# Substitutions in a minibinder against an IrrE N-terminal-like domain

The target was an IrrE N-terminal-like domain-containing protein from Clostridia.

Target sequence: MELVFAILLRKGCVSIMISPERKKVIASIERLVAQFRTRNPFLLASYLDMEVIKRELPDGIAGLVAELYGSVMIILDPSLPDCEARYIVAHEIYHHLDEHPDLRLLKRTFFGDKYEYRSDLFAAALLIDEMPEEGETDVSFAARLGVPVRLVRLWFFPAA

Starting minibinder: MKVAKINLKKFPGARQGNKEAILALIMEIREPAAEYQKEYPDKRVYVDITPSPDDPDTLIVRIYAEE

Folding the sequences together gives this model.
Amino acid sequence: MELVFAILLRKGCVSIMISPERKKVIASIERLVAQFRTRNPFLLASYLDMEVIKRELPDGIAGLVAELYGSVMIILDPSLPDCEARYIVAHEIYHHLDEHPDLRLLKRTFFGDKYEYRSDLFAAALLIDEMPEEGETDVSFAARLGVPVRLVRLWFFPAA
Amino acid sequence: MKVAKINLKKFPGARQGNKEAILALIMEIREPAAEYQKEYPDKRVYVDITPSPDDPDTLIVRIYAEE
């Protein structure tokens, strides 16, 4: 994976054609950035009246996302690494723009669910706004951007 | 599916948008929802909250799992 990642990026072969799903999420991000002048998911959440709150949650649960009586709340376990918190908030902004369930539980292991694909693409496009440097691995690129490495892998290795 | 009830009177102002009351109500659900998640570790857990038809101060909390 790391060797293929570097070769594809060095040749400039990545994303000669952007998928319709990727075009849609990029357009949504362009509208948000034009309106609010930031890609910071915590600032965007605040501008969208989504409150991010830290509270200890039961084992295995990273978050609770709820909309109730006109308030939208993203409750995050304080033990989450910053990159995971950034990913979750970005992911939930997409759901807020698209759907409004009463309450959702966020497992620490929910990534890769096919019903989350578009929200994960949104999070990737929002948080990954540059290309890796020559020779940079996906792990060191993810660390530099402050995102989970699985999100970098999703963004640069499109689904078949 | 798991069904529970919440007495809305325990959370004064929640219906009117008081955020502390709303947060307390949401936090009341965290343990039952997490217990249900353990039964279905590979599924997504959701919660529907609706007032009882017979008593608007009784909230019917339905915890369910989907793919």

All structures and binding effects described here were computed, and none were measured.

## Trial 1: R30->E and I49->F

Together, R30->E and I49->F were predicted to be neutral, so the starting design remained the incumbent. On the binder's helix, E30 kept contact with target P58 and added L57 and L64. On its second strand, F49 reached target L68, D102 and L103, where isoleucine had only grazed L68. The added contacts brought no clear advantage.

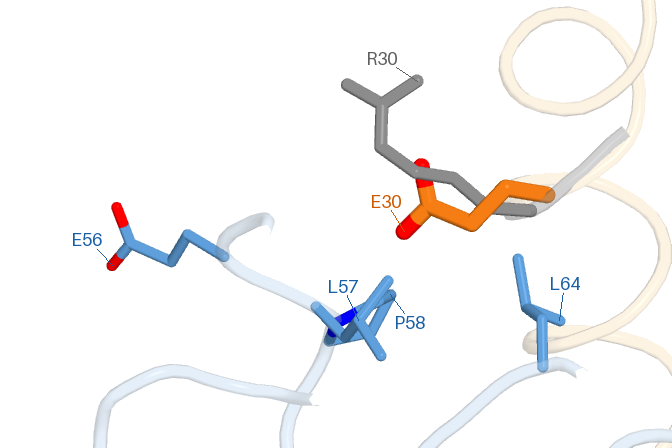
R30->E is shown near target E56, L57, P58 and L64, with the old side chain gray, the new one orange and target residues blue, as in all close-ups. Dashes in these pictures mark polar contacts in a single prediction; some don't hold up in repeat predictions, and the text doesn't count them.

## Trial 2: I22->V and V47->Q

With I22->V and V47->Q, the design ranked far lower. The shorter helix residue V22 lost target L68. Q47 lost both valine's nonpolar contact with target L103 and the backbone hydrogen bond to it, suggesting that a polar side chain suited this strand position poorly.

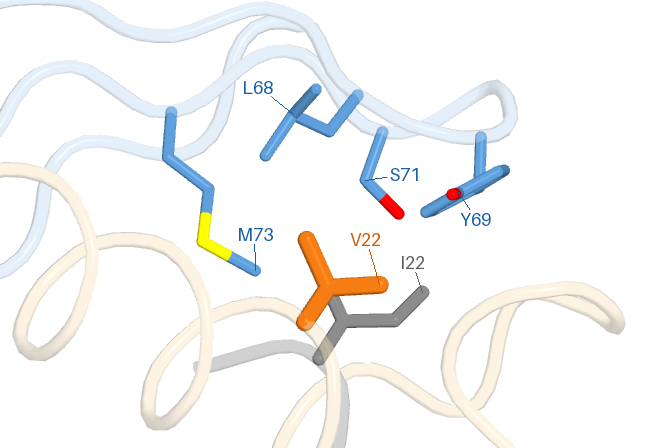
I22->V is shown with target L68, Y69, S71 and M73.

## Trial 3: L8->K and E31->S

L8->K and E31->S made a much poorer predicted binder. Neither position had offered much: loop residue 8 lost a marginal contact with target Y69, and helix residue 31 still just brushed target P58. Elsewhere, binder L23 lost target I53, M73 and I75, a potentially costly change that the local contacts did not explain.

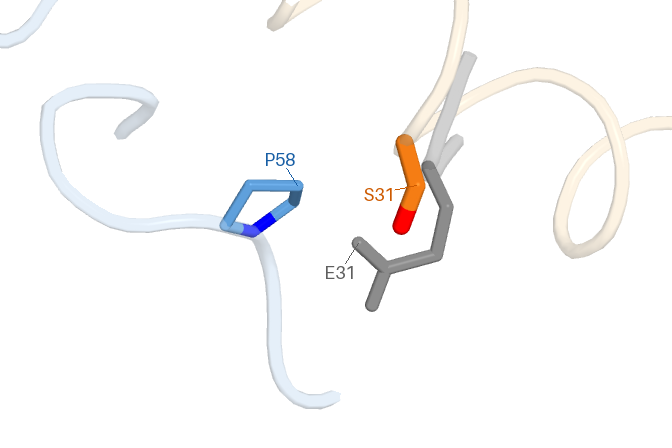
E31->S appears beside target P58.

## Trial 4: K43->W and V47->W

The modelled interaction got weaker with K43->W and V47->W. Loop residue 43 stayed at the fringe of target K107. W47 kept the backbone bond to target L103 and spread onto L64, R104 and L105. Its bulk may have strained the fit, since the contacts showed no obvious loss.

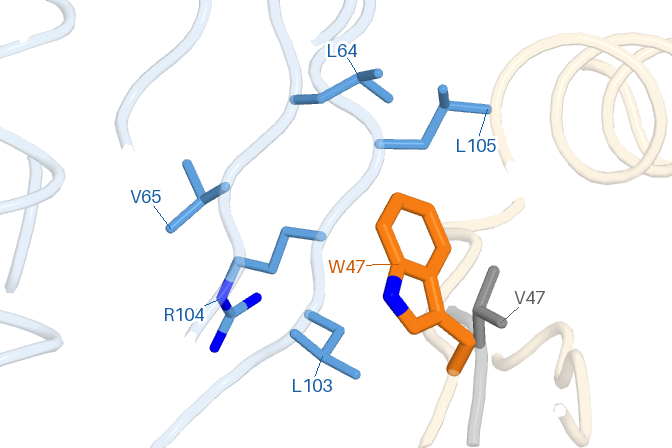
V47->W is drawn among target L64, V65, L103, R104 and L105.

## Trial 5: K19->M and R44->E

K19->M with R44->E was predicted to be strongly deleterious, and the binder could not be placed reliably. Helix residue K19 had formed a salt bridge with target E51, and strand residue R44 with target D113. Methionine removed one positive charge and glutamate reversed the other, so either could have contributed.

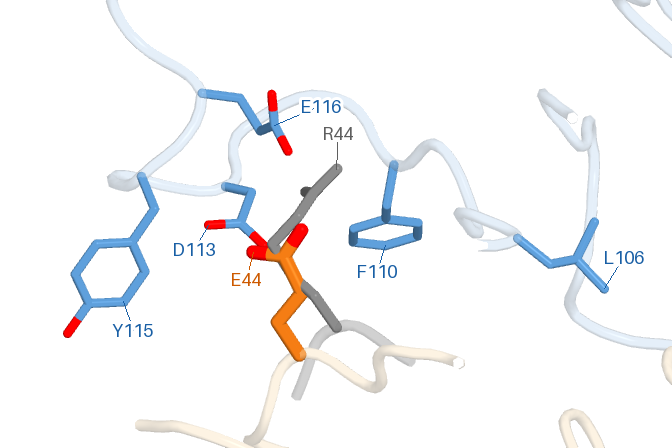
R44->E is shown with target L106, F110, D113, Y115 and E116.

## Trial 6: K43->L and D48->N

The design carrying K43->L and D48->N ranked higher and became the incumbent. L43, like the lysine, hardly engaged target K107. On the strand, D48 had made no lasting contact, whereas N48 hydrogen-bonded to target D102. Trading an acid for a neutral amide plausibly removed repulsion, although the two substitutions were not separated.

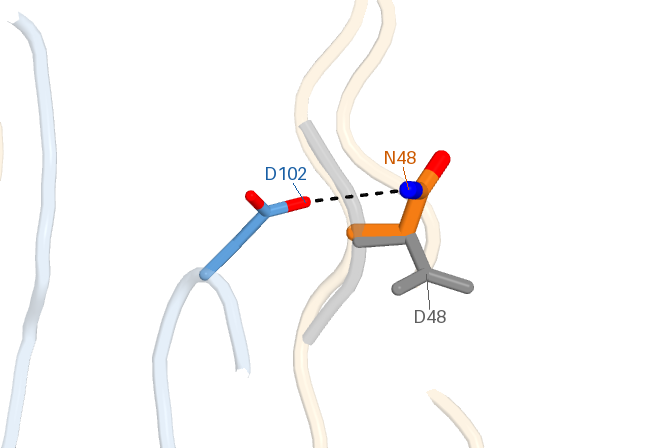
D48->N appears beside target D102.

## Trial 7: Q37->N and L43->I

Q37->N and L43->I were predicted to weaken binding. The shorter helix residue N37 lost target I61, while both N37 and the backbone of I43 gained hydrogen bonds to target K107. Binder V45, however, lost its backbone bond to target L105. Disturbed strand pairing may have outweighed the gains.

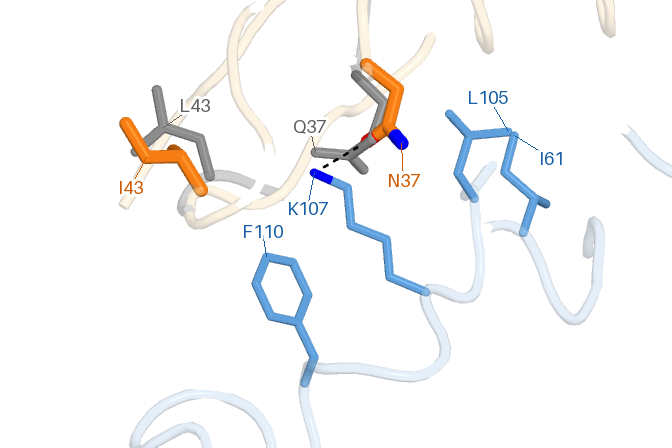
Q37->N and L43->I are shown with target I61, L105, K107 and F110.

## Trial 8: K19->Y and N48->W

A much poorer predicted binder resulted from K19->Y and N48->W, with no dependable model of the complex. Tyrosine lacked the charge for K19's salt bridge to target E51, and tryptophan replaced the small amide that had bonded to target D102.

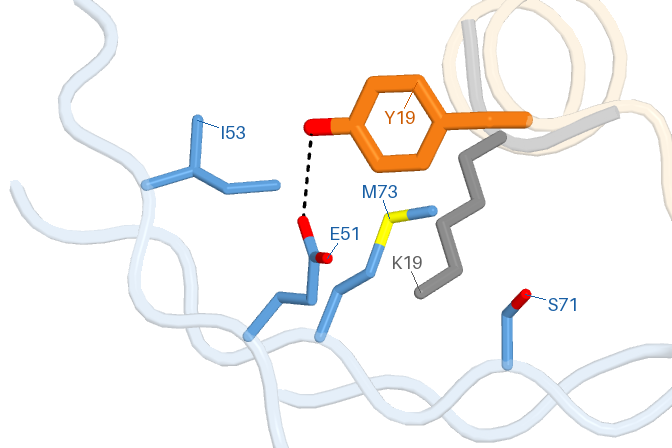
K19->Y is drawn near target E51, I53, S71 and M73.

## Trial 9: K19->Y and I29->M

Pairing K19->Y with I29->M also ranked far lower, and the binder's placement was again uncertain. Helix residue I29 had rested against target L103. Its replacement may have mattered, but the recurring loss of K19 pointed toward the salt bridge with target E51.

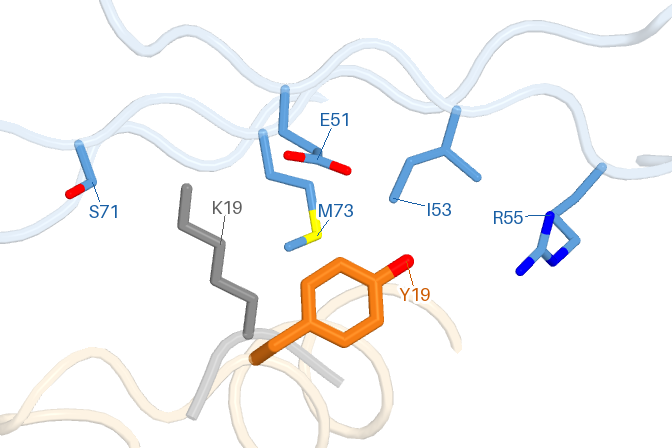
K19->Y is shown with target E51, I53, R55, S71 and M73.

## Trial 10: N48->D and L59->I

N48->D and L59->I weakened the modelled interaction. Restoring aspartate replaced the hydrogen bond to target D102 with a close approach between negative charges. Residue 59, on the third strand, still only skimmed target Y69, making repulsion the likelier cause.

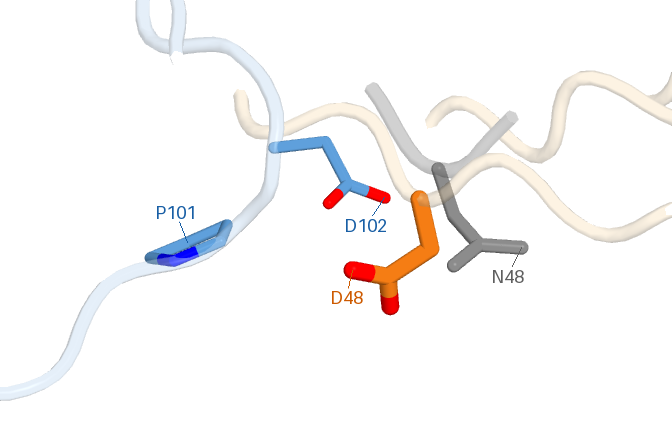
N48->D appears beside target P101 and D102.

## Trial 11: L23->Y and R44->I

The combination of L23->Y and R44->I was predicted to weaken binding greatly. On the helix, Y23 gained a hydrogen bond to target R55 but lost M73. I44 lay against target R104, Y115 and E116, giving up the salt bridge to D113. A large polar ring may have fitted leucine's hydrophobic site badly, and isoleucine offered nothing to the nearby acids.

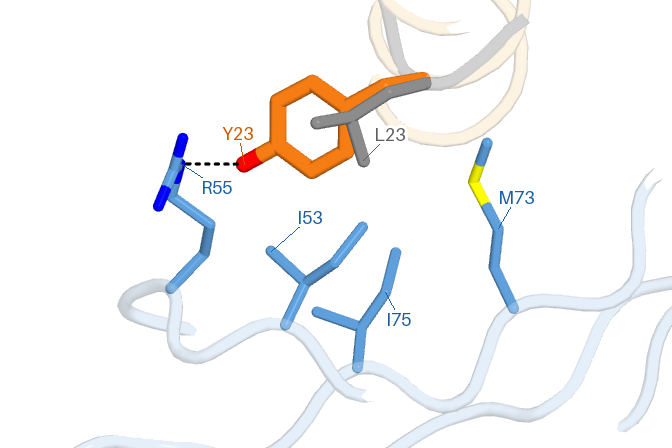
L23->Y is drawn among target I53, R55, M73 and I75.

## Trial 12: L23->R and Y46->F

With L23->R and Y46->F, the modelled interaction got much weaker. R23 formed a salt bridge with target E51, but lost I75 and approached the positive R55. Strand residue F46 kept tyrosine's contact with target R104, so the charge introduced at a hydrophobic site seemed the likelier problem.

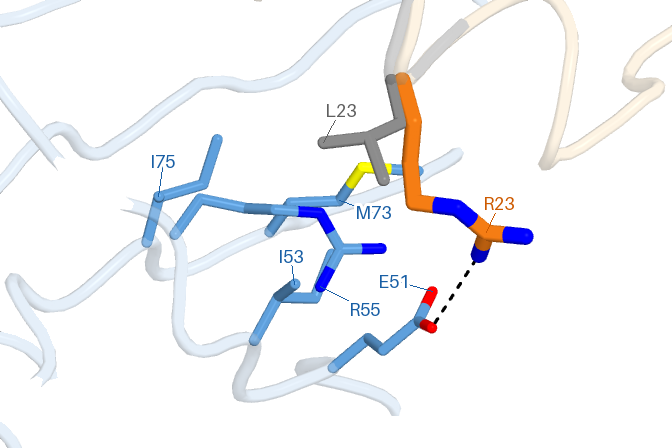
L23->R is shown with target E51, I53, R55, M73 and I75.

## Trial 13: K19->G and Y46->W

K19->G and Y46->W ranked far below the incumbent. Glycine gave up the salt bridge to target E51 and most of the contact with M73, and may also have loosened the helix. W46 added target P101 alongside R104, but binder V45 lost its backbone bond to target L105.

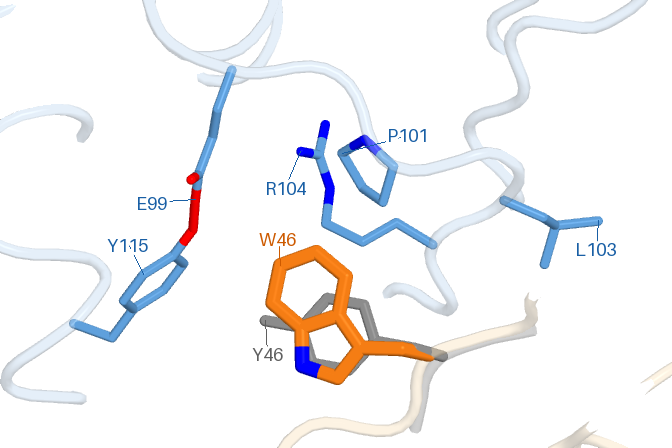
Y46->W is drawn near target E99, P101, L103, R104 and Y115.

## Trial 14: R44->N and V47->A

R44->N with V47->A was predicted to be beneficial, and this design became the incumbent. N44 gave up the salt bridge to target D113, showing that it was dispensable here, and binder N48's bond to target D102 also dropped out. A47 kept its contact and backbone bond with target L103 and added a backbone bond to D102. The small side chain may have let the strands pair more closely.

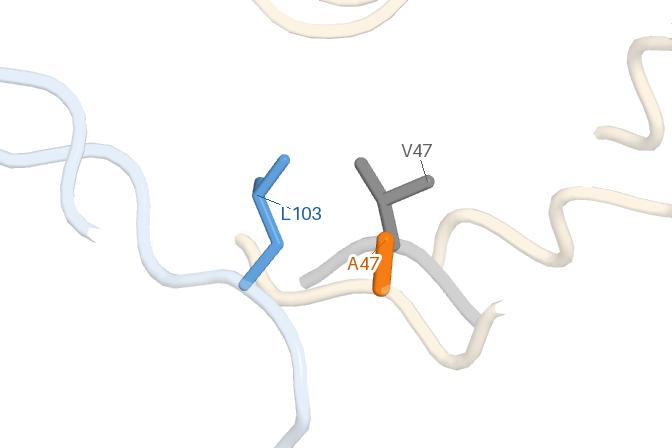
V47->A appears beside target L103.

## Trial 15: L25->V and Y46->F

L25->V and Y46->F gave a better predicted binder, which took over as incumbent. V25 still met target L68, and F46 still met target P101, R104 and Y115. Elsewhere, binder I22 and I26 gained target L68, and I26 also gained M73, so the helix may have settled more snugly. The presence of Y46->F here further implicated L23->R in trial 12.

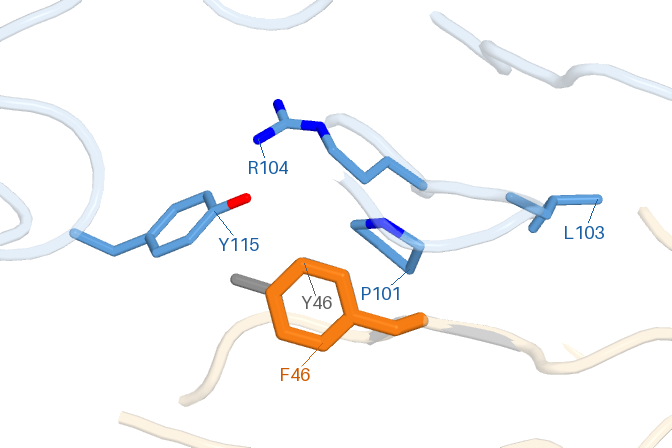
Y46->F is shown with target P101, L103, R104 and Y115.

## Trial 16: L8->F and N44->Q

The design ranked lower with L8->F and N44->Q. F8 lost leucine's faint contact with target Y69. Q44 kept target Y115 and added a hydrogen bond to D113, while binder I26 lost target L68. That lost packing may have mattered, but the contacts gave no clear explanation.

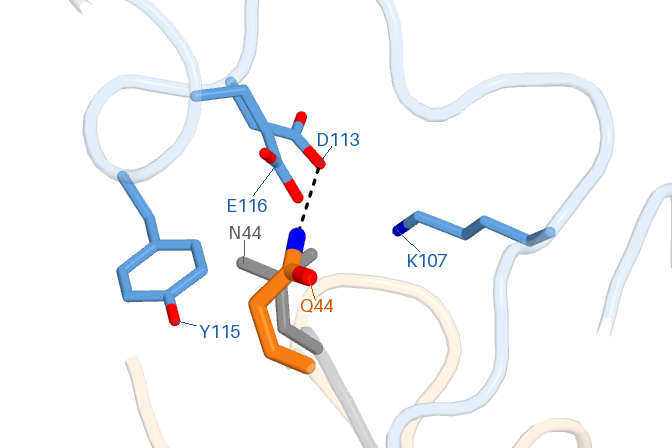
N44->Q is drawn near target K107, D113, Y115 and E116.

## Trial 17: A33->P and L59->F

A33->P and L59->F were predicted to be highly deleterious. P33 added target L103 to alanine's contact with L105, and F59 reached target L68 and Y69. Proline lacks the backbone NH that a helix needs, and distortion could explain why binder I22, I26 and M27 lost target Y69, L68 and L57, respectively. Crowding by F59 was also possible.

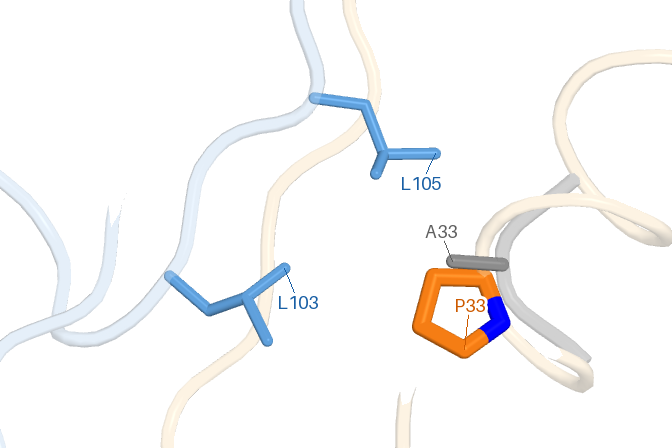
A33->P appears beside target L103 and L105.

## Trial 18: N44->K and A47->I

The modelled interaction became far weaker with N44->K and A47->I. K44 traded target Y115 for a salt bridge with E116. I47 kept target L103 but lost the backbone bond to D102, and binder L43 lost its backbone bond to target K107. A side chain larger than alanine may have hindered close strand pairing.

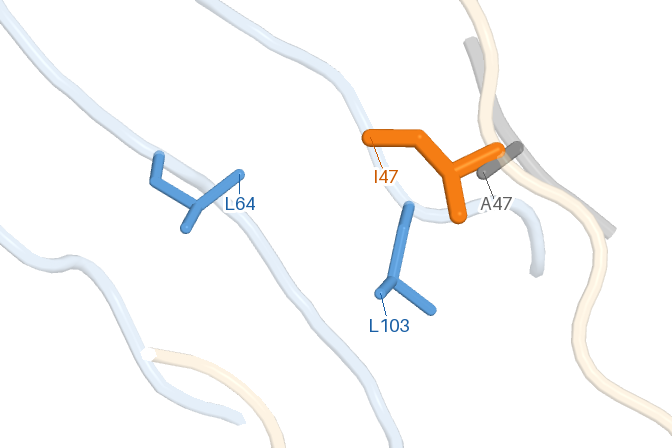
A47->I is shown with target L64 and L103.

## The final design

The best design came from trial 15 and carried L25->V, K43->L, R44->N, Y46->F, V47->A and D48->N. It ranked far higher than the start, and its interface was predicted with confidence.

Final sequence: MKVAKINLKKFPGARQGNKEAILAVIMEIREPAAEYQKEYPDLNVFANITPSPDDPDTLIVRIYAEE

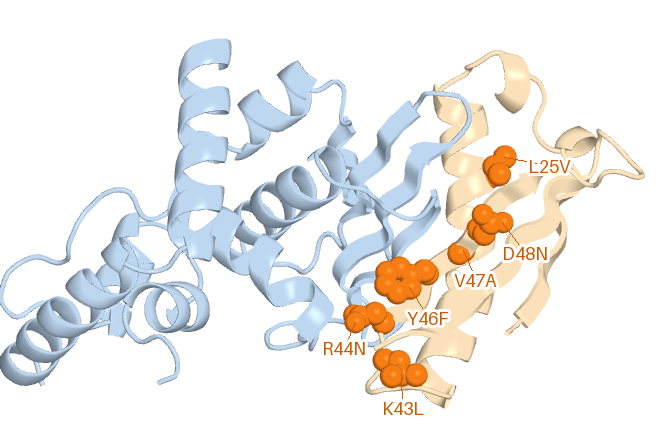
The whole final complex is shown with the target pale blue, the binder pale orange and the side chains that differ from the start as orange spheres.

## What the predictions favored

The predictions favored a helix with a nonpolar face. Binder I22, L23, V25, I26 and M27 covered the target surface formed by I53, L57, L64, A66, L68, M73 and I75, while I29 and A33 met target L103 and L105. At the edge, binder K19 supplied a positive charge for target E51, and every design lacking it ranked far lower.

They also favored a strand paired closely with the target, with backbone bonds from binder V45, A47 and I49 to target L105, L103 and D102. The preferred side chains were a small alanine at 47, phenylalanine at 46 against target P101, R104 and Y115, and asparagines at 44 and 48. N48 bonded to target D102 in the final model.

Changes to avoid appeared to include an acid at binder position 48, tyrosine or arginine at 23, larger side chains at 47, and proline within the helix. Because substitutions came in pairs, each preference remained an inference. Extra contacts often failed to improve predicted binding, particularly when helix packing or backbone pairing was lost.